A minibinder for an Asgard C_GCAxxG_C_C family protein

The target is a C_GCAxxG_C_C family protein from the Asgard group, or possibly one domain of it.

Target sequence: MSDSSKNTCAARELMNGMKASCSQAIFATFGPYMGEKRVDVETCMKIASAFSGGINLTGNVCGALTGALMAIGLEFGDGNPMNPKVAEISTRLLEEFKAINGSILCQDLIQYDGAGTEVDLMKAFENGAFDKCLKYVEDVSRLLTTYIE

Starting binder sequence: DVDDMEEEMEEFLEMLRRIRDEWRRRGRSDDKRSKAIERAIEFIERRFERERNSDGDGDDDEEDEEEEKKRQRSASMFQFMRQLLILILRNQ

Computed backbone of the complex, before any changes:
């Protein structure tokens, strides 16, 4: 609990250290503390590896959010597909993130269409689009901390 | 580690060059794929030279805020390189 709340900076530090994508940063930071059967950091990194760029650069759901959804599953899930707590917390995360940032989709958040070319991606980078990813990771970390306390 | 971003950029450039050279050796890349990887290499090369020239100032007058901005730019560059790799490899 207190260890989880101190993780607001830890996910950011993984990205700053060039150790993780946004989905890996969130899941590797929070996932090992979730649930009764701890999942190690290396496993979290592997599981979360394909979700960045809005699911492998398709511009879909932000990787920070997909990383958090995996952590929510570990903390609140019991494997039952009808689990109402998982649905409730996941909905709250998505709605609160959208209220703060305007969208849950990577393409909107960094203004890069997932079908764009390398030139479009370079232009997005030069316009500062990727500077915002640290903010999104911090926002998700903060929200997650409130749900698990 | 100090200079981690320069090391990451060099490793990324080497990886892109190997992919480009392998595609050339196989002989059947379309023009778009060839142009995309060449643009990627050129873009990273220019950014790498820009980073080197900035670090050449060597002055230790940087404040904590400047160091934080530098780390943020490194994180942004790393995420960009990752996504650029995905895009380069995505061709179907």
């Amino acid at each position: 609990m207190s260890d989880s709340s101190k993780n607001t900076c830890a996910a950011r530090e993984l990205m700053n250290g060039m150790k993780a994508s946004c989905s890996q940063a969130i899941f590797a930071t929070f996932g090992p503390y979730m649930g009764e059967k701890r999942v190690d950091v290396e496993t979290c990194m592997k599981i979360a590896s394909a979700f960045s760029g809005g699911i492998n650069l398709t511009g879909n759901v932000c990787g920070a959010l997909t990383g958090a959804l995996m952590a929510i599953g570990l903390e609140f899930g019991d494997g039952n597909p009808m689990n109402p707590k998982v649905a409730e917390i996941s909905t709250r995360l998505l709605e609160e993130f959208k209220a703060i940032n305007g969208s849950i989709l990577c393409q909107d958040l960094i203004q890069y269409d997932g079908a764009g070319t390398e030139v479009d991606l370079m232009k997005a980078f030069e316009n500062g689009a990727f500077d915002k990813c640290l903010k999104y990771v911090e926002d998700v970390s903060r929200l997650l901390t409130t749900y698990i306390e | 580690d100090v200079d981690d971003m320069e090391e990451e950029m060099e490793e990324f450039l080497e990886m892109l060059r190997r992919i480009r050279d392998e595609w050339r050796r196989r002989g059947r890349s379309d023009d778009k794929r060839s142009k995309a990887i060449e643009r990627a290499i050129e873009f990273i090369e220019r950014r790498f030279e820009r980073e080197r020239n900035s670090d050449g100032d060597g002055d230790d007058d940087e404040e904590d805020e400047e160091e934080e901005k530098k780390r943020q730019r490194s994180a942004s560059m790393f995420q960009f390189m990752r996504q650029l790799l995905i895009l380069i490899l995505r061709n179907q």

All structures here are computer models, and every effect on binding is predicted from those models rather than measured.

The first variant, R39I in the binder's second helix, is predicted to destabilize the complex severely. In the starting design, which serves as the baseline, R39 forms a salt bridge with target E118. With isoleucine there, the binder has no reliable modelled placement. A short, branched hydrocarbon cannot pair with a carboxylate, so the lost charge pair is the likely cause.

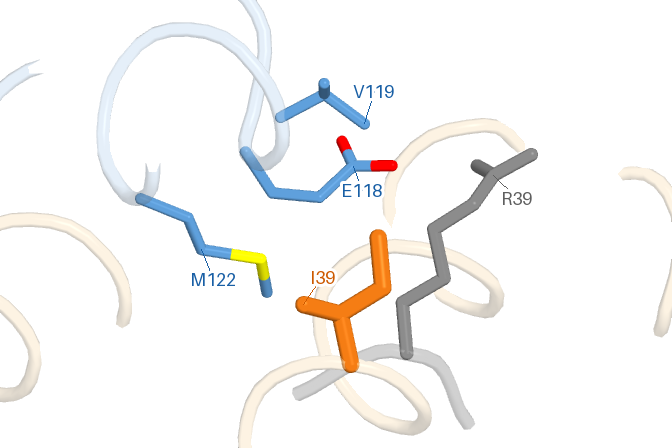
R39I near target E118, V119 and M122, with the variant laid onto the earlier pose, the old side chain in gray, the new one in orange and target residues in blue. Only one of the repeated predictions is pictured each time, with dashes for its possible hydrogen bonds; the description keeps to bonds found in a majority of the models.

Combining F43L, I86M and L87E is also predicted to be strongly destabilizing. In the baseline, F43 on the second helix rests against target M122, F125 and E126. On the third helix, I86 meets target N56 and L57, and L87 meets target L57, T117 and E118. The variant's position is too uncertain to read new contacts. A glutamate between a leucine and another acid looks unfavorable, but any of the mutations could contribute.

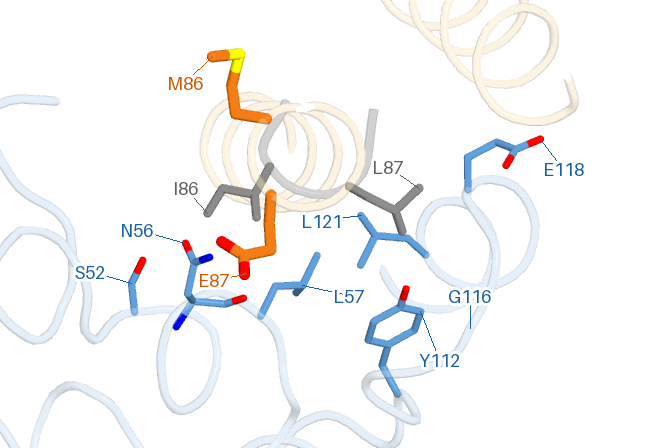
L87E and I86M near target N56, L57, E118 and L121, with the variant laid onto the earlier pose.

With E68W, M77V and F78M, all in the third helix, predicted stability drops sharply. The original residues supply a salt bridge to target R12, contact with target F125 and contact with target M18, respectively. No dependable binding arrangement emerges, so the loss of the acid cannot be separated from the reshaping of the hydrophobic side chains.

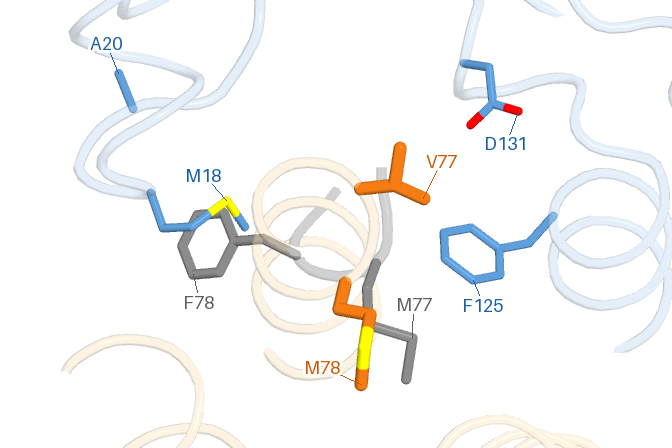
M77V and F78M with target M18, A20, F125 and D131.

K35Q is predicted to leave stability essentially unchanged. Neither lysine nor glutamine at this second-helix position keeps a consistent contact with the target, which probably explains why the charge matters little. The baseline keeps K35.

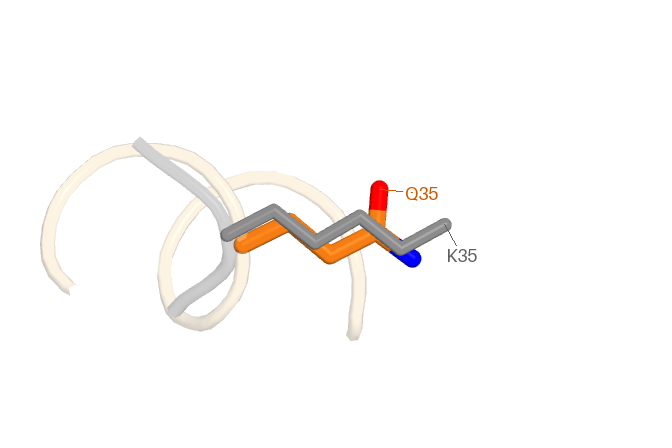
K35Q, with no target residue close enough to be drawn.

L84M, in the third helix, is predicted to destabilize the complex greatly. The leucine lies against target L121, whereas the methionine variant cannot be placed with confidence. Both side chains are hydrophobic and similar in volume, so the site seems to depend on leucine's compact, branched shape.

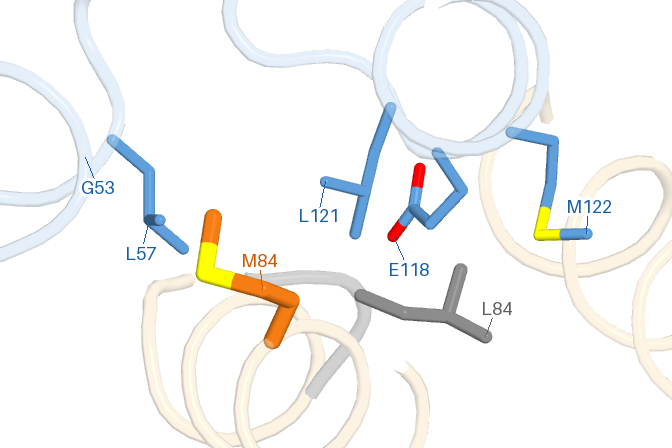
L84M with target L57, E118, L121 and M122.

A variant carrying F43R, F78A and I86L is predicted to destabilize the complex. R43 stays against target M122 and forms a salt bridge with target E126, but gives up the aromatic contact with target F125. A78 only grazes target M18 and its neighbors, while L86 retains the isoleucine's partners. Elsewhere, binder A36 and R39 lose target E118. The new charge pair apparently does not make up for these losses.

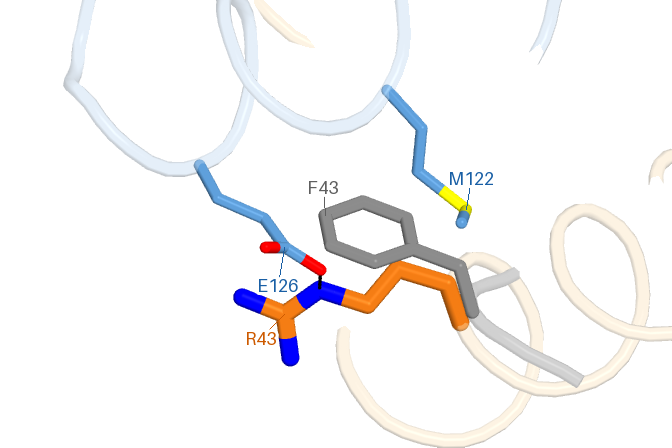
F43R beside target M122 and E126, with the old binder laid onto the new pose.

For A36I, F78I and L87I together, the prediction is a large destabilization. I36, on the second helix, still touches target E118, and I78 still touches target M18. I87 keeps target E118 and reaches L121, but leaves L57 and T117. Binder Q79 also loses target M15 and its hydrogen bond to the backbone of target A20. The added bulk at position 36 may shift the binder, though the contacts do not single out a cause.

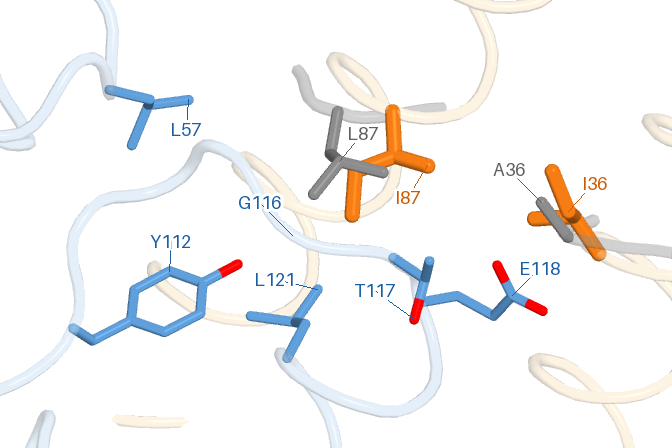
L87I and A36I with target L57, T117, E118 and L121.

The combination of R39K, Q72L and F78L is predicted to be destabilizing. K39 preserves the salt bridge to target E118, and L78 contacts target M18 and A20. On the third helix, L72 gives up the glutamine's contact with target L134 and only brushes D131. Binder E68 loses its salt bridge to target R12, and binder Q79 again loses its backbone hydrogen bond. Keeping a positive charge at position 39 is not enough to protect this combination.

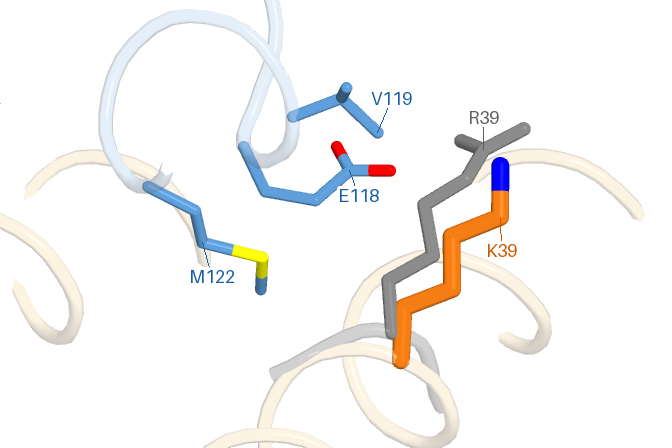
R39K with target E118, V119 and M122.

Q83A is predicted to stabilize the complex. The glutamine, on the third helix, sits among target L57, L121 and F130, a hydrophobic setting with little to offer a polar amide. Alanine touches the same residues, and binder S74, A75 and F78 gain contacts with target M18, M15 and A20, respectively. A small, helix-favoring side chain probably lets the helix settle more snugly without burying a polar group. This variant becomes the baseline.

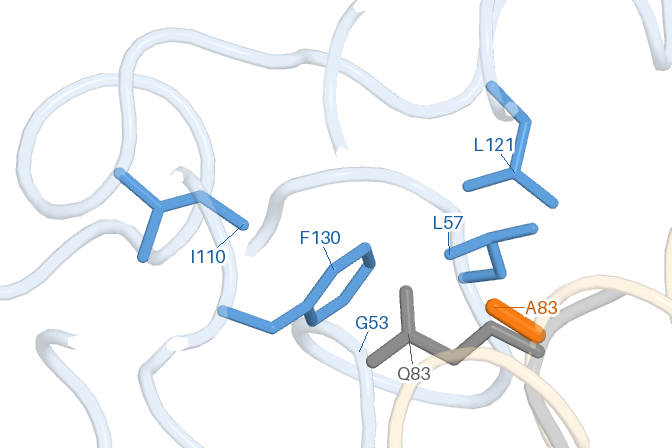
Q83A with target G53, L57, I110, L121 and F130.

Predicted stability hardly moves with R82G, next door on the same helix. The arginine touches target S21 and hydrogen-bonds to target S52 and the backbone of S49, while glycine makes no lasting contact. These polar interactions may gain little over interactions with water. R82 stays in the baseline.

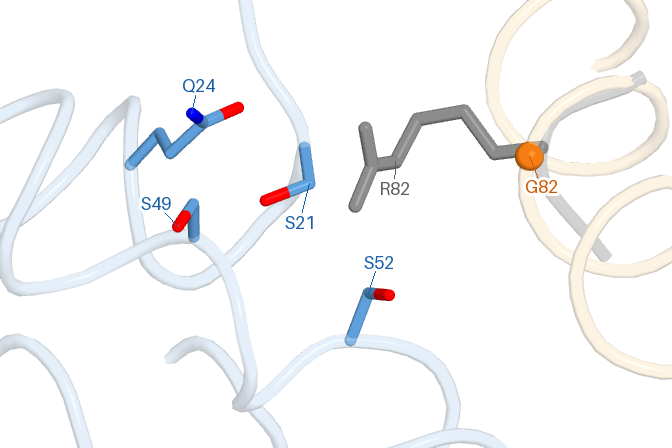
R82G with target S21, Q24, S49 and S52.

S74A, Q79N and I86F are together predicted to destabilize the complex. A74 keeps the serine's contact with target M18. Q79 reaches target M15, S21, F130 and the backbone of A20, but the shorter N79 retains only F130. F86 holds target N56 and loses L57. Binder E68, R82 and R90 also lose polar interactions, so the weakening seems spread along the third helix.

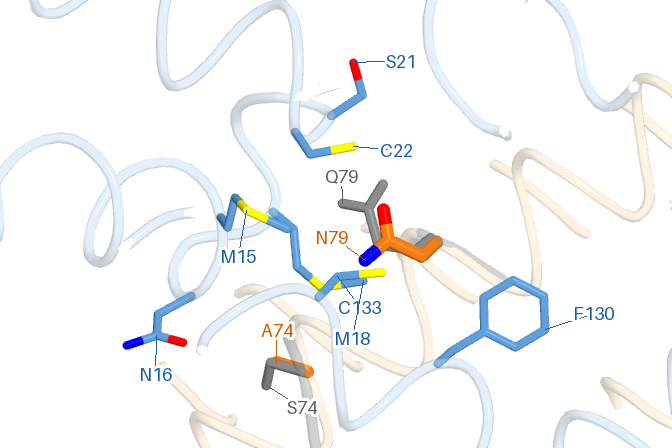
Q79N and S74A with target M15, M18, S21, C22 and F130.

The variant with Q72I, F78I and L87I is predicted to stabilize the complex. Position 72 moves from target L134 to D131, and I78 keeps target M18 while releasing A20. I87 retains this baseline's contacts with target L57 and L121 and adds T117 and E118. Binder E8, on the first helix, gains a salt bridge to target K19, and binder Q79 switches its backbone hydrogen bond from target A20 to C22.

The broader fit of I87 may help, but no mutation is tested alone. F78I and L87I also appeared in the strongly destabilizing variant with A36I, before Q83A was present, so their effect needs to be read in context. All three mutations join Q83A in the baseline.

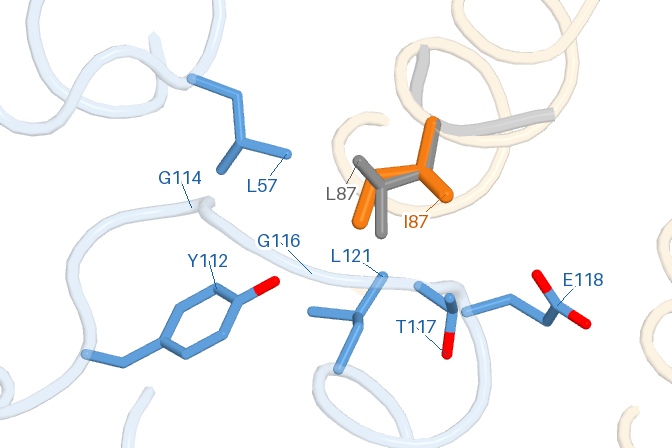
L87I with target L57, T117, E118 and L121.

A large predicted destabilization follows S74F, I78M and I88R in the third helix. S74 contacts target N16 and M18, whereas the bulky F74 only skims N16. Position 78 moves from target M18 to K19, and position 88 stays at the fringe of target E118. Binder M5 and E8 also lose target M18, and binder R39 trades target E118 for E126. The loosened hold on M18 and the displaced salt bridge are both plausible causes.

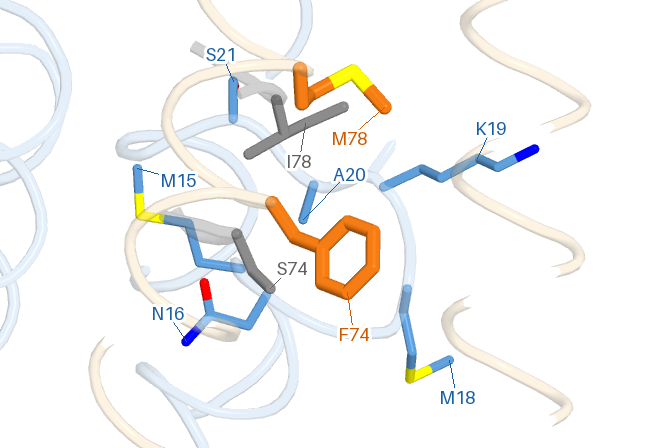
I78M and S74F with target M15, N16, M18 and K19.

R71Q is predicted to be about neutral for the complex. The arginine, on the third helix, lies near the like charge of target R12. Glutamine replaces that pairing with a hydrogen bond and keeps the contact with target N16. The exchange looks favorable, but the contacts do not explain why it brings no clear gain. The baseline retains R71.

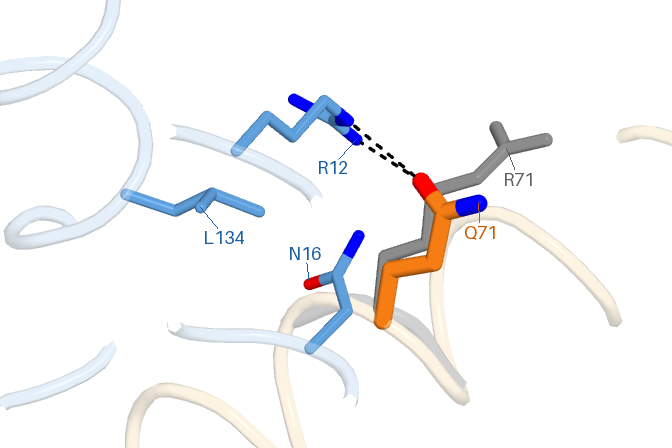
R71Q with target R12, N16 and L134.

Introducing F43V, R47I and L84F is predicted to destabilize the complex heavily. V43 keeps target M122 but no longer reaches F125 or E126. I47, also on the second helix, touches target M122 and F125 but cannot replace the arginine's salt bridge to E126. F84 extends beyond target L121 to E118 and M122, while binder A36 and R39 lose E118. The larger ring may crowd the second helix just as the other mutations weaken its hold.

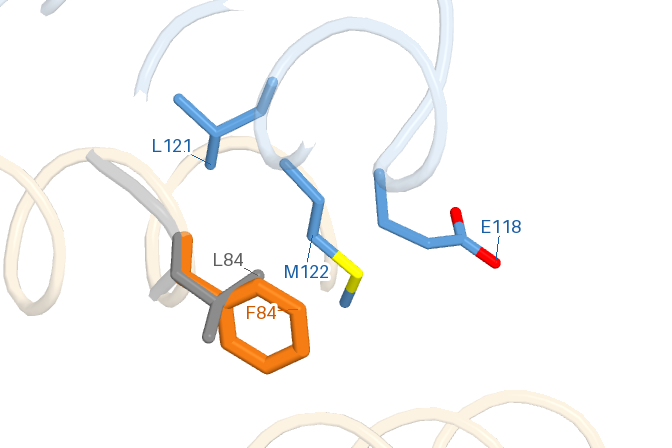
L84F with target E118, L121 and M122.

R39M, M81I and I88G likewise bring a steep predicted destabilization. M39 touches target E118 without a salt bridge and loses the arginine's contacts with V119 and M122. On the third helix, I81 loses the methionine's contact with target M18, and position 88 remains marginal, though glycine may weaken the helix. Binder M5 and E8 also leave target M18. The result agrees with R39I, without isolating position 39.

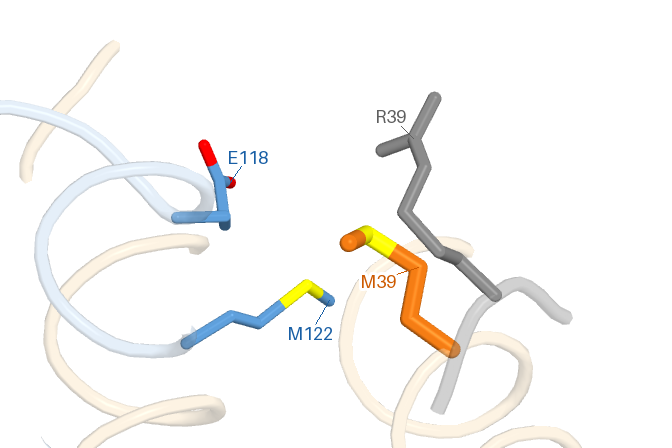
R39M beside target E118 and M122, with the old binder laid onto the new pose.

With R47K, R71Y and Q79N, the complex is predicted to be about as stable as before. K47 preserves both the contact with target F125 and the salt bridge to E126. Y71 removes the like-charge pairing, lies along target R12, E13 and N16, and hydrogen-bonds to E13. N79 keeps target F130 and the hydrogen bond to the C22 backbone, but loses M15 and C133. Gains and losses may cancel, and the baseline is unchanged.

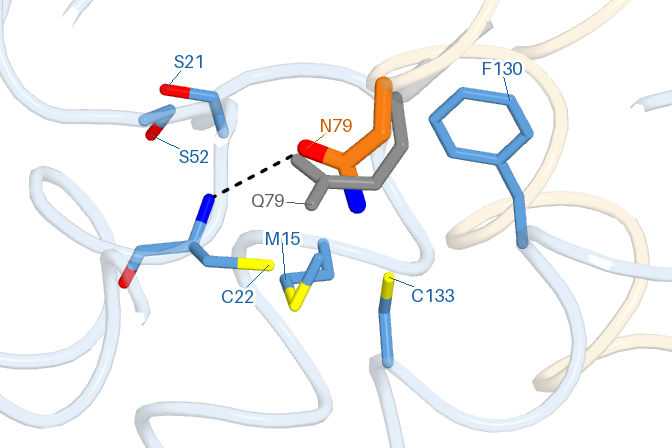
Q79N with target M15, C22, F130 and C133.

The set R39T, F43M and A83N is predicted to destabilize the complex substantially. T39 has no persistent target contact, so the salt bridge to E118 is gone. M43 keeps only target M122. N83 touches target L57 and L121 as alanine does, but returns an amide to that hydrophobic site. Each mutation could plausibly contribute.

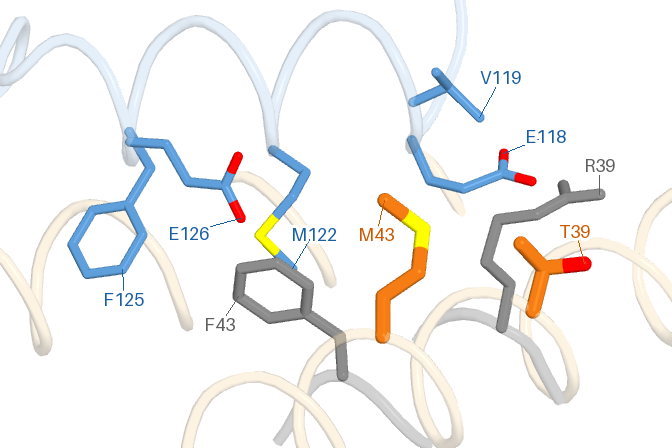
F43M and R39T with target E118, M122, F125 and E126.

The best design overall carries Q72I, F78I, Q83A and L87I. Its modelled interface is confident, and it is predicted to form a much more stable complex than the starting design.

Final binder sequence: DVDDMEEEMEEFLEMLRRIRDEWRRRGRSDDKRSKAIERAIEFIERRFERERNSDGDGDDDEEDEEEEKKRIRSASMIQFMRALLIIILRNQ

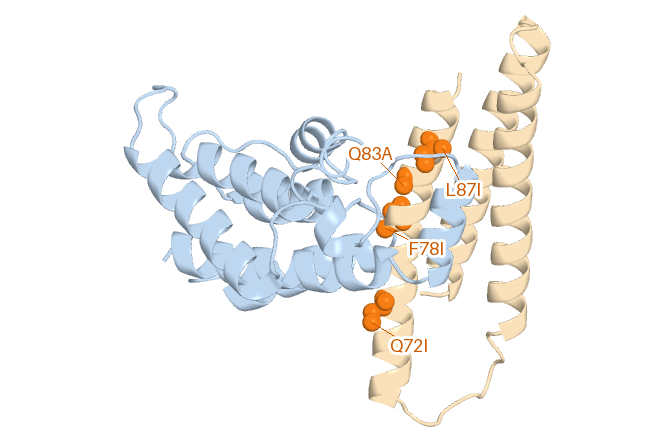
The final complex, with the target in pale blue, the binder in pale orange and side chains that differ from the start as orange spheres.

The predictions favor a binder whose third helix fits closely against the hydrophobic surface of target L57, L121, M122, F125 and F130. Binder F80 spans much of this surface, although it is never mutated. The clearest preferences are alanine over glutamine at position 83 and leucine over methionine at position 84. Isoleucines at 86 and 87 extend the contact to target N56 and T117, with support only from combined mutations.

On the second helix, the predictions favor R39 paired with target E118, since every variant with an uncharged residue there is strongly destabilizing in the models. They also favor aromatic F43 against target M122 and F125, though its replacements all come with other mutations. Position 47 pairs with target E126, and lysine appears able to stand in for arginine.

Target M18 is held by binder M5, E8, S74, M77, I78 and M81, which offer mostly nonpolar surface of modest size. Nearby, binder Q79 hydrogen-bonds to the target backbone, and binder E8 and E68 pair with target K19 and R12. Binder positions 35, 71 and 82 tolerate the mutations tried. The predictions argue against removing the charge at 39, burying an amide at 83 or reshaping 84, and, less firmly, against an acid at 87 or extra bulk at 36 and 74.